Scientist: The target is a HEPN domain-containing protein, with this sequence: MDDYAHAGKRLHRDADYLYDQQRYATASHLYGLSAECSIKAFITQQPGQQKVPYKHIPELVDDAKRLVNGRRGSHLLNVISSPDFMSGWQIGNRYWDNRYFSQQQCKEFKHSANRALRCLGVV

The starting minibinder has this sequence: SLSPEELQQIKEQIRQQVEQMKRQHMQMMQRRRRQGISRKLKDEMEDLAYDMKDMLGLIDSHTGNPTPSDVADYEKEFRAIKAKFKEIAAQ

Predicted starting complex, target first:
């Protein structure tokens, strides 16, 4: 059985380890998956539970805007609606040459993933 | 039992305190840049900046009168952010 909250926390911690080892390509990938897990965890918590979309960021964000509600949902929606949230992250980036993954870009993905996790942890 | 007006005043007070902490944070960032700042501490300070931005965004997204539950949530979030600010300031 899927546990998106647990998976999101694990992926973020593993990404932090890779980030500290200057492995920015893989860390960037894992930060995005962590953010997706945080969003999916919120979707699974909605009353009248719908199935979690089989999508990735950025398209998953659009679905979350329709599916997530309530007070905790408002905080998440504020975070993921920000123009800088996971900006430039796509699942297909995992095949890109390492040269496209700077420390600065990876750090921005780290911050986005952390912001999403923080919304989850406040619950 | 607080009136709607009292709840709105508390919301605005919290908003102003977050704005004040945001200004103090910017001043602390400038001082630490002159003194040298570790990569880890810089990342933590940037994370705190996002926390404050996100809290202001949450408060500003609620245009109506806050409920007692809204205010309790704002107070909880403010305490968490303030604690993080104090930890960073002590480093």
């Amino acid at each position: 059985m899927d546990d998106y909250a647990h998976a999101g926390k694990r992926l973020h911690r593993d990404a932090d380890y890779l980030y500290d080892q200057q492995r920015y390509a893989t860390a960037s990938h894992l930060y995005g998956l962590s953010a997706e897990c945080s969003i999916k965890a919120f979707i699974t918590q909605q009353p009248g539970q719908q199935k979690v979309p089989y999508k990735h960021i950025p398209e998953l964000v659009d679905d979350a805007k329709r599916l997530v509600n309530g007070r905790r949902g408002s905080h998440l929606l504020n975070v993921i609606s920000s123009p800088d949230f996971m900006s430039g992250w796509q699942i297909g980036n995992r095949y890109w040459d390492n040269r496209y993954f700077s420390q600065q870009q990876c750090k921005e993905f780290k911050h986005s993933a952390n912001r999403a996790l923080r919304c989850l942890g406040v619950v | 039992s607080l009136s709607p007006e009292e709840l709105q005043q508390i919301k605005e007070q919290i908003r102003q305190q977050v704005e004040q902490m945001k200004r103090q944070h910017m001043q602390m960032m400038q001082r630490r840049r002159r003194q040298g700042i570790s990569r880890k501490l810089k990342d933590e300070m940037e994370d705190l900046a996002y926390d404050m931005k996100d809290m202001l965004g949450l408060i500003d997204s609620h245009t109506g009168n806050p409920t007692p539950s809204d205010v309790a949530d704002y107070e909880k979030e403010f305490r968490a952010i303030k604690a993080k600010f104090k930890e960073i300031a002590a480093q």

Colleague: Every structure and binding outcome here is a computational prediction, not a measurement.

Scientist: In the first round, does the binder substitution Asp70Glu tend to improve or spoil binding?

Colleague: It is predicted to spoil it, so the starting design remains the incumbent. On binder helix 3, either acid rests against target Arg71 and forms a salt bridge. With the longer glutamate, however, the pose shifts. New contacts appear, including a salt bridge from binder Asp43 to target Lys107, but binder Arg39 loses its hold on target Tyr19, which may outweigh the gains.

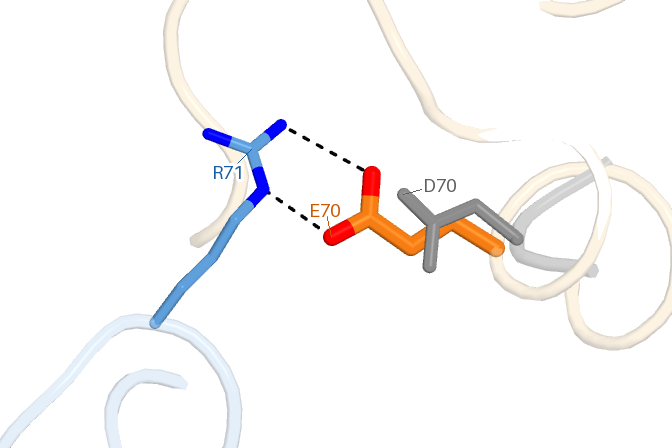
Asp70Glu beside target Arg71, with the old binder laid onto the new pose, the old side chain gray, the new one orange and target residues blue. Each close-up shows one of several predicted models, with close polar atoms joined by dashes; some don't hold up in repeat predictions, and the text doesn't count them.

Scientist: True or false: compared with the incumbent, Glu46Met + Lys53Tyr + Glu77Gln changes binding very little.

Colleague: False; predicted binding deteriorates sharply, and the variant cannot be placed reliably on the target. Binder Glu46 and Lys53, on helix 2, and Glu77, on helix 3, form salt bridges with target Lys107, Asp84 and Arg118, respectively. All the replacements are neutral, so lost charge pairing is a plausible cause.

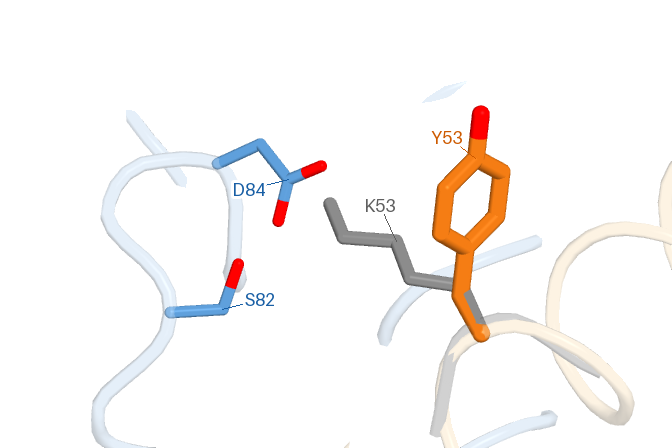
Lys53Tyr near target Ser82 and Asp84, with the variant laid onto the earlier pose.

Scientist: How does Leu58Phe + Asp73Glu + Glu77Asp change affinity?

Colleague: It probably lowers it greatly, as the prediction finds no dependable pose. In the incumbent, binder Leu58 on helix 2 lies against target Ser74 and His75, while binder Asp73 and Glu77 pair with target Arg71 and Arg118. The charges are preserved, so the ring's bulk or the acids' altered reach may be responsible.

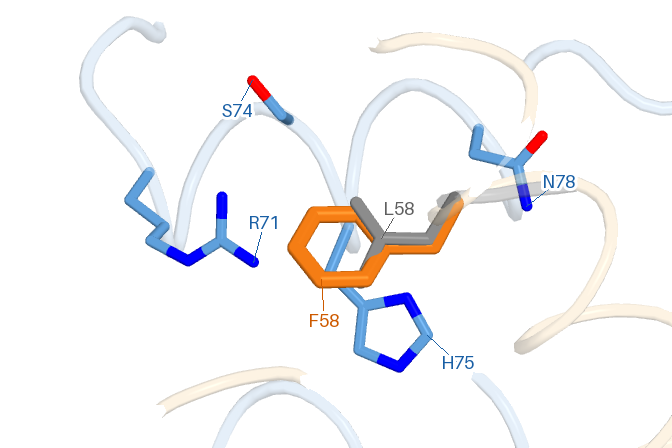
Leu58Phe, overlaid on the earlier pose, with target Arg71, Ser74, His75 and Asn78.

Scientist: Tag the Lys84Arg variant as better, worse or a tie.

Colleague: Better, by prediction, and it becomes the incumbent. The lysine on binder helix 3 has no lasting target contact, while the arginine sits near target Arg118, a like charge that hardly explains the gain. The benefit may be indirect: binder Asp43 gains a salt bridge with target Lys107, and binder Glu46 settles against target His111.

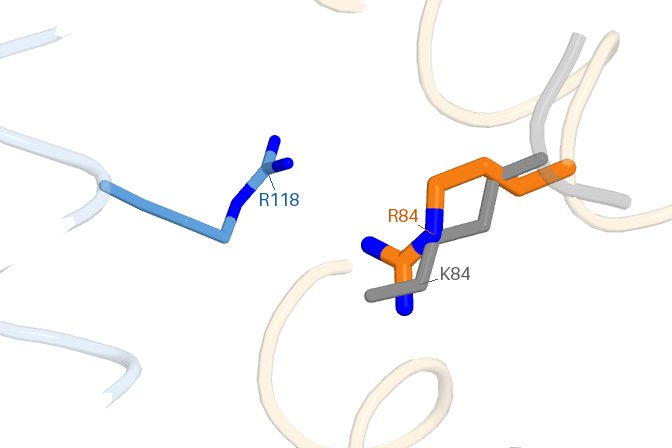
Lys84Arg beside target Arg118.

Scientist: Is the binder worse than the incumbent after Glu46Val + Asp47Gln?

Colleague: Yes, it is predicted to bind far worse, with no trustworthy placement. On the incumbent's helix 2, Glu46 pairs with target Lys107 and hydrogen-bonds to target His111, and Asp47 hydrogen-bonds to target Asn114. Valine's side chain cannot make such bonds, and both substitutions remove negative charge facing a positive surface, so either could matter.

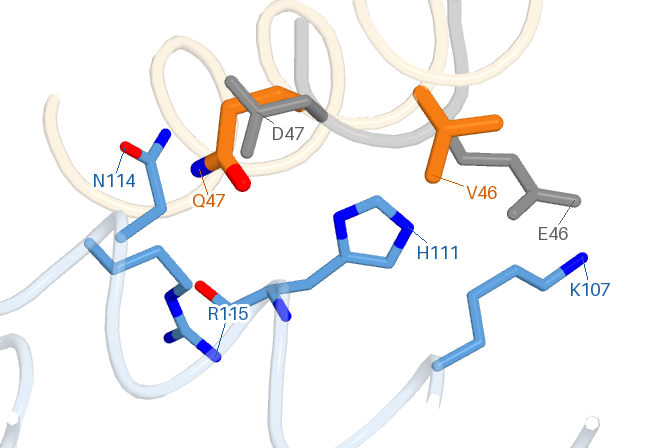
Glu46Val + Asp47Gln with target Lys107, His111, Asn114 and Arg115.

Scientist: Which direction does affinity move with Arg39Gln + Asp54Val + Ile81Asp?

Colleague: Steeply downward in the prediction, which leaves the pose uncertain. On helix 2, binder Arg39 contacts target Tyr19, and binder Asp54 contacts target Asn78 and Val79 and forms a salt bridge with target Arg115. Binder Ile81, on helix 3, only grazes target Arg118. Valine cannot keep that bridge, though the other substitutions may share the blame.

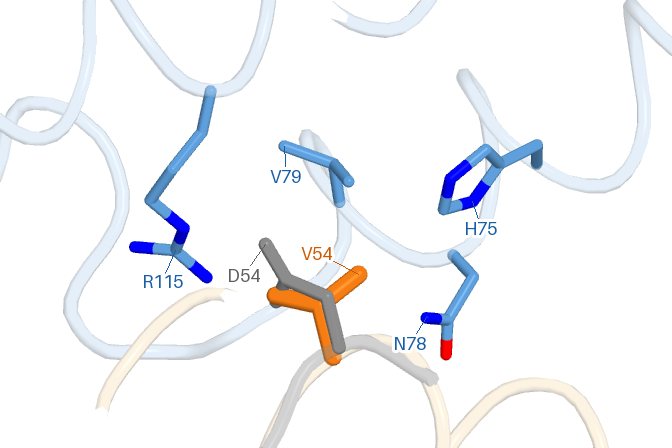
Asp54Val, placed on the earlier pose, with target His75, Asn78, Val79 and Arg115.

Scientist: Does Ser61Asn + His62Gln tend to improve or spoil binding?

Colleague: It tends to improve predicted binding, and both are carried forward. Binder Ser61 on helix 2 has no regular partner, whereas asparagine hydrogen-bonds to target Asn78, perhaps because its amide reaches farther. Binder position 62, in a loop, makes no persistent contact either way, and binder Glu46 loses its packing against target His111. The new bond is a likely contributor, but it is not tested alone.

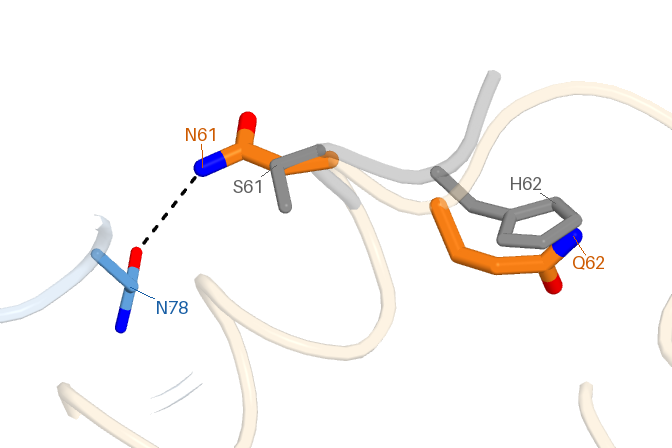
Ser61Asn + His62Gln with target Asn78.

Scientist: True or false: Glu12Ala + Gln13Glu + Asp51Ser changes binding very little.

Colleague: False; modelled binding improves, giving a new incumbent. Binder positions 12 and 13, on helix 1, have no steady target partners before or after. On helix 2, Asp51Ser trades packing and a salt bridge with target Arg118 for a hydrogen bond, and binder Asp43 now leans on target Tyr19. That bridge seems dispensable, though the contacts do not clearly explain the gain.

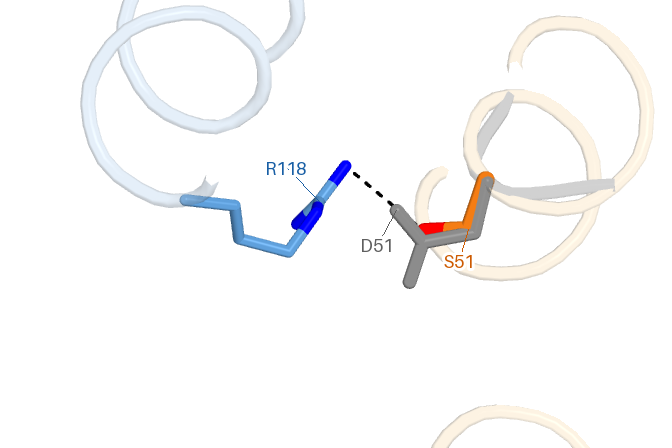
Asp51Ser beside target Arg118.

Scientist: How does Gln27Ala + Met55Leu + Leu56Met change affinity?

Colleague: It probably raises it, according to the prediction, and all three are kept. None of these binder positions, 27 on helix 1 or 55 and 56 on helix 2, consistently touches the target. Elsewhere, binder Asp73 gains packing and a hydrogen bond with target His75, while binder Asp54 loses its contact with target Val79. The helices may settle a little differently.

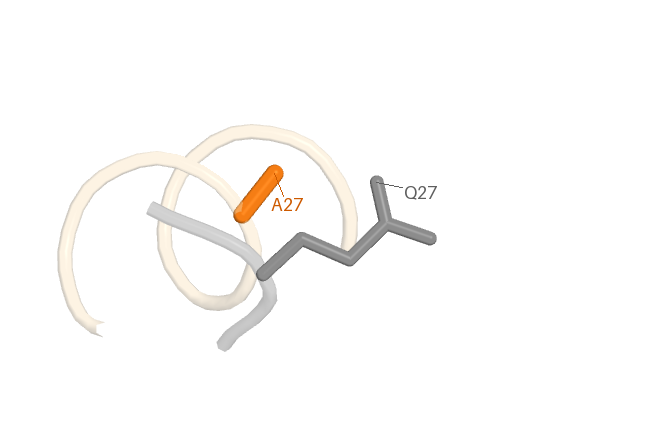
Gln27Ala, with no target residue close enough to be drawn.

Scientist: Tag Lys53Arg + Asp54Ala as better, worse or a tie.

Colleague: Worse by a wide predicted margin, without a convincing pose. Binder Lys53 pairs with target Asp84 but also lies near target Arg115, the partner of binder Asp54. Arginine keeps the positive charge while alanine removes the neighboring negative one, which may leave repulsion from target Arg115 uncompensated.

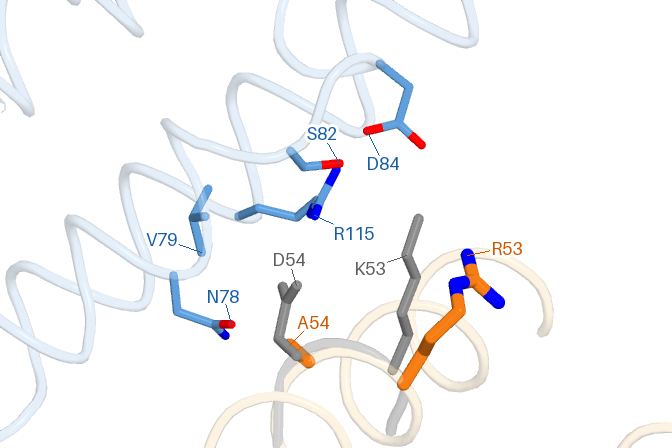
Lys53Arg + Asp54Ala, laid onto the earlier pose, with target Asn78, Val79, Ser82, Asp84 and Arg115.

Scientist: Is the binder worse after Ser51Glu + Asp54Tyr?

Colleague: Yes, it is expected to bind far worse, and its placement is unresolved. Binder Ser51 hydrogen-bonds to target Arg118, and binder Asp54 pairs with target Arg115. Glutamate could in principle pair with an arginine, but both replacements are larger and tyrosine is uncharged, so crowding or the lost bridge could explain it.

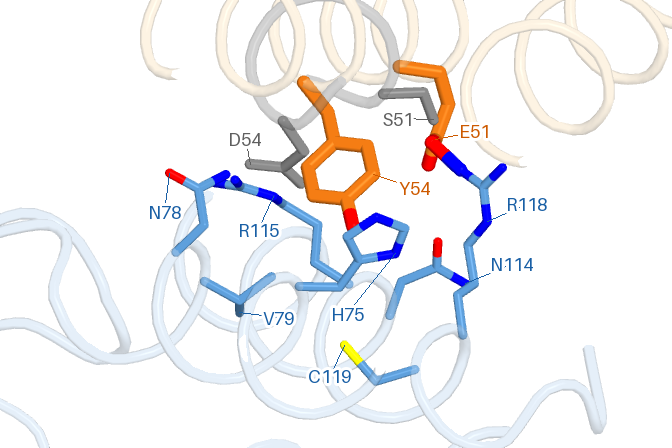
Ser51Glu + Asp54Tyr with target residues including Asn78, Arg115 and Arg118.

Scientist: Which direction does affinity move with Lys42Tyr?

Colleague: Nowhere much; predicted affinity stays put, and so does the incumbent. Binder Lys42 on helix 2 sits near the like charge of target Lys107. Tyrosine removes that repulsion without finding a partner. Binder Glu77 gains a hydrogen bond to target His75, but binder Arg39 lets go of target Tyr19, so the effects may cancel.

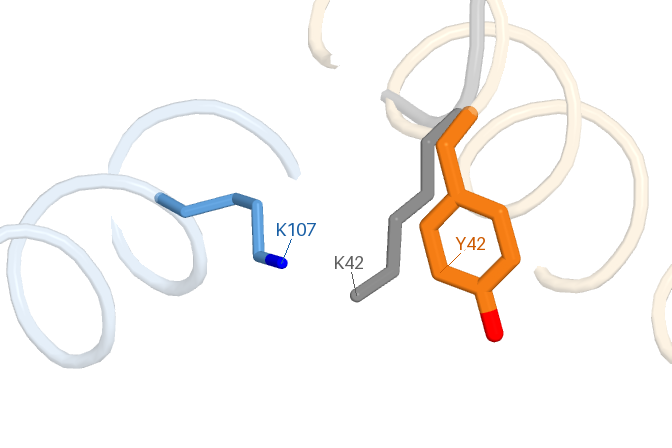
Lys42Tyr near target Lys107.

Scientist: Does Lys42Glu + Leu58Val + Glu77Ile tend to improve or spoil binding?

Colleague: It improves computed binding and becomes the incumbent. Binder Glu42 has no steady partner but removes the like charge near target Lys107, which now pairs with binder Asp43. Binder Val58 nestles against target His75 and Asn78, where leucine meets Ser74 and His75. Binder Glu77 only brushes target His75 and Val122, whereas isoleucine sits against that valine, a good hydrophobic match. Binder Arg39 loses target Tyr19, and binder Asp73 loses its packing with target His75. No single substitution can take the credit.

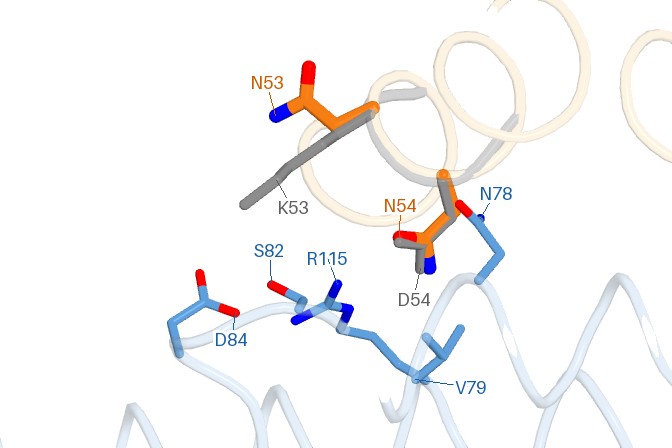
Lys53Asn + Asp54Asn, laid onto the earlier pose, with target Asn78, Val79, Ser82, Asp84 and Arg115.

Scientist: That round is preceded by Glu46Ala + Lys53Asn + Asp54Asn, made on the previous incumbent, before Lys42Glu + Leu58Val + Glu77Ile is added. True or false: it changes binding very little.

Colleague: False; predicted binding deteriorates severely, with no credible pose, so it is not carried forward. These binder residues form salt bridges with target Lys107, Asp84 and Arg115. Asparagine resembles aspartate in shape but lacks its charge, and the other replacements are neutral too, so lost charge pairing again seems likely.

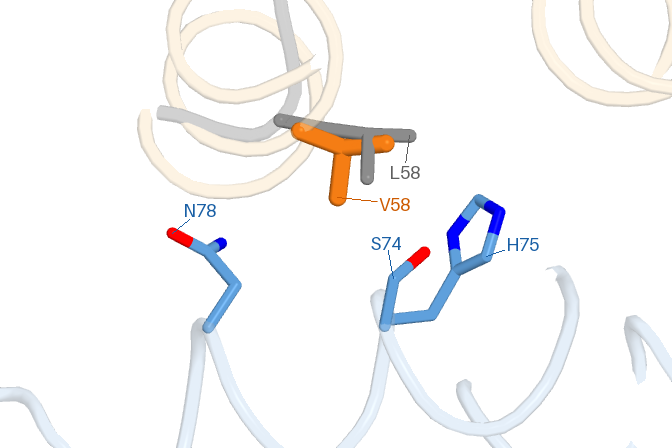
Leu58Val with target Ser74, His75 and Asn78.

Scientist: On the incumbent carrying Lys42Glu + Leu58Val + Glu77Ile, how does Asp70Asn change affinity?

Colleague: It probably leaves predicted affinity unchanged, and aspartate stays. By now binder position 70 only skims target Arg71, with either side chain, which may be why its charge matters little.

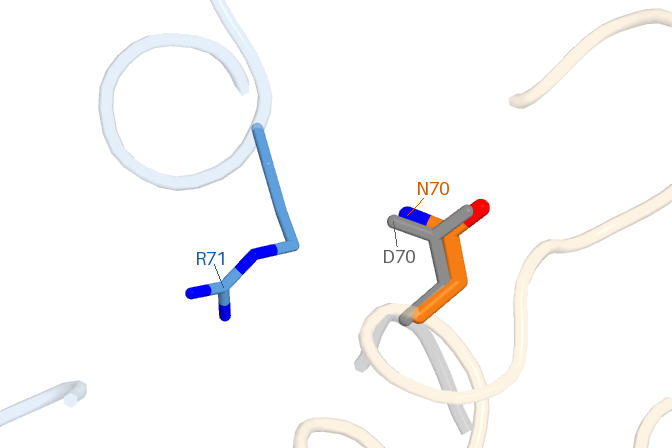
Asp70Asn beside target Arg71.

Scientist: Tag Arg39Ser + Asp47Gln as better, worse or a tie.

Colleague: Much worse in the prediction, with no settled placement. Binder Arg39 now hydrogen-bonds to target Tyr24 and rests on target Gln103, while binder Asp47 bonds to target Asn114 and pairs with target Arg118. Serine is short and glutamine neutral, so both could cost contacts. Asp47Gln appears in an earlier large loss too, but never alone.

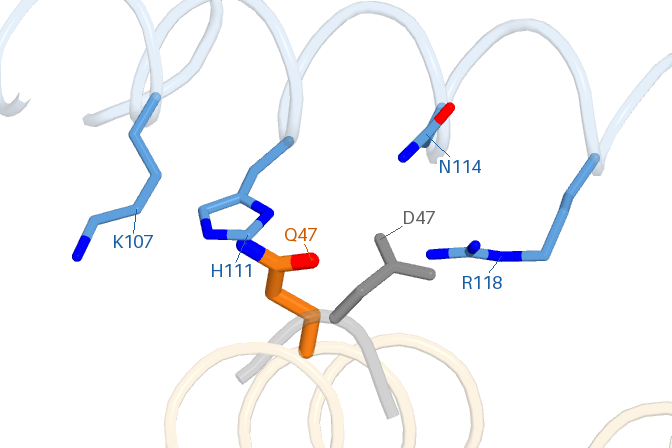
Asp47Gln, overlaid on the earlier pose, with target Lys107, His111, Asn114 and Arg118.

Scientist: Is the binder worse after Glu46Met + Tyr50Trp + Asp54Ser?

Colleague: Yes, modelled binding is far worse, and no reliable pose emerges. Binder Tyr50 lies against target His111 and Arg115, flanked on helix 2 by Glu46 and Asp54. Losing those acids' bridges to target Lys107 and Arg115 could be responsible, as could the larger ring.

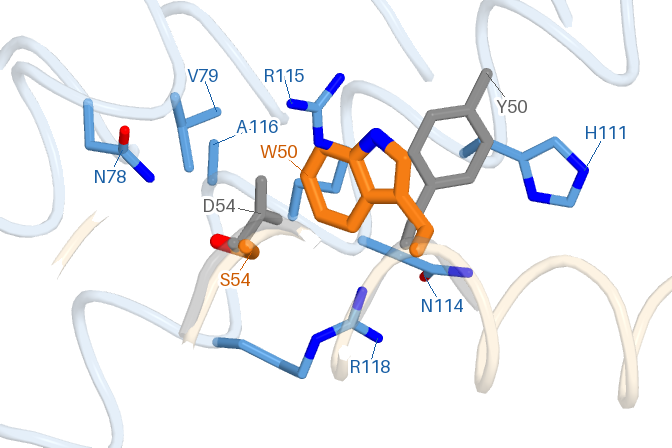
Tyr50Trp + Asp54Ser, placed on the earlier pose, with target residues including His111, Arg115 and Arg118.

Scientist: Which direction does affinity move with Tyr50Trp alone?

Colleague: It stays about level in the prediction, so tyrosine remains. Tryptophan keeps the contacts with target His111 and Arg115 and reaches target Asp84, while binder Lys53 loses both its bridge to that aspartate and its closeness to target Arg115. The ring is tolerated, which points to the acid substitutions in the previous round.

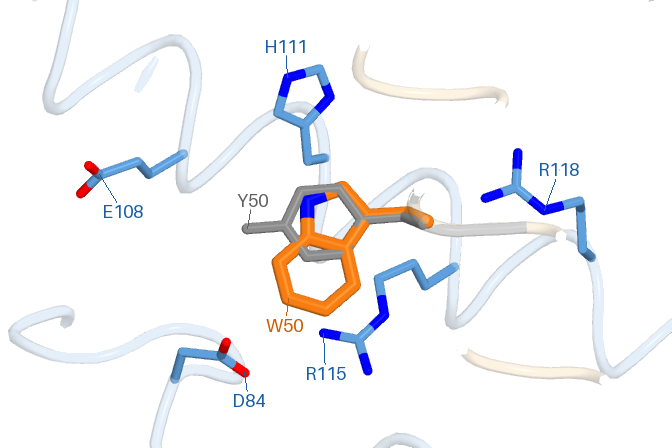
Tyr50Trp with target Asp84, Glu108, His111, Arg115 and Arg118.

Scientist: Which design is best overall?

Colleague: The incumbent completed by Lys42Glu + Leu58Val + Glu77Ile, predicted to bind far better than the start and with a confidently modelled interface. Its sequence is: SLSPEELQQIKAEIRQQVEQMKRQHMAMMQRRRRQGISRKLEDEMEDLAYSMKDLMGVIDNQTGNPTPSDVADYEKIFRAIKARFKEIAAQ

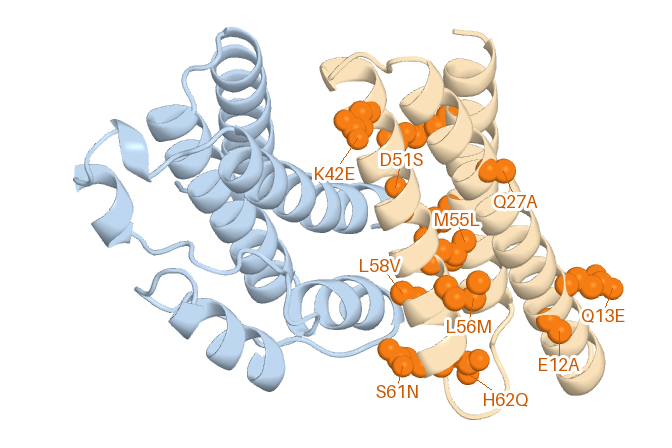
The final complex, with the target pale blue, the binder pale orange and side chains that differ from the start as orange spheres.

Scientist: What does this target want from a binder?

Colleague: The predictions favor acids along binder helix 2, with Glu46, Asp47 and Asp54 facing target Lys107, Arg118 and Arg115, respectively, and Asp43 also meeting that lysine. Between them, binder position 50 accepts tyrosine or tryptophan. The favored design also has binder Ser51 and Asn61 hydrogen-bonding to target Arg118 and Asn78, binder Asp73 paired with target Arg71, and hydrophobic binder Val58 and Ile77 against target His75 and Val122. Binder Arg84 helps, perhaps indirectly.

The predictions argue against lengthening binder Asp70, at least in the starting design, and above all against neutralizing binder Glu46, Asp47 or Asp54. Every variant replacing one of those acids, or binder Lys53, fares far worse, although each carries other substitutions too.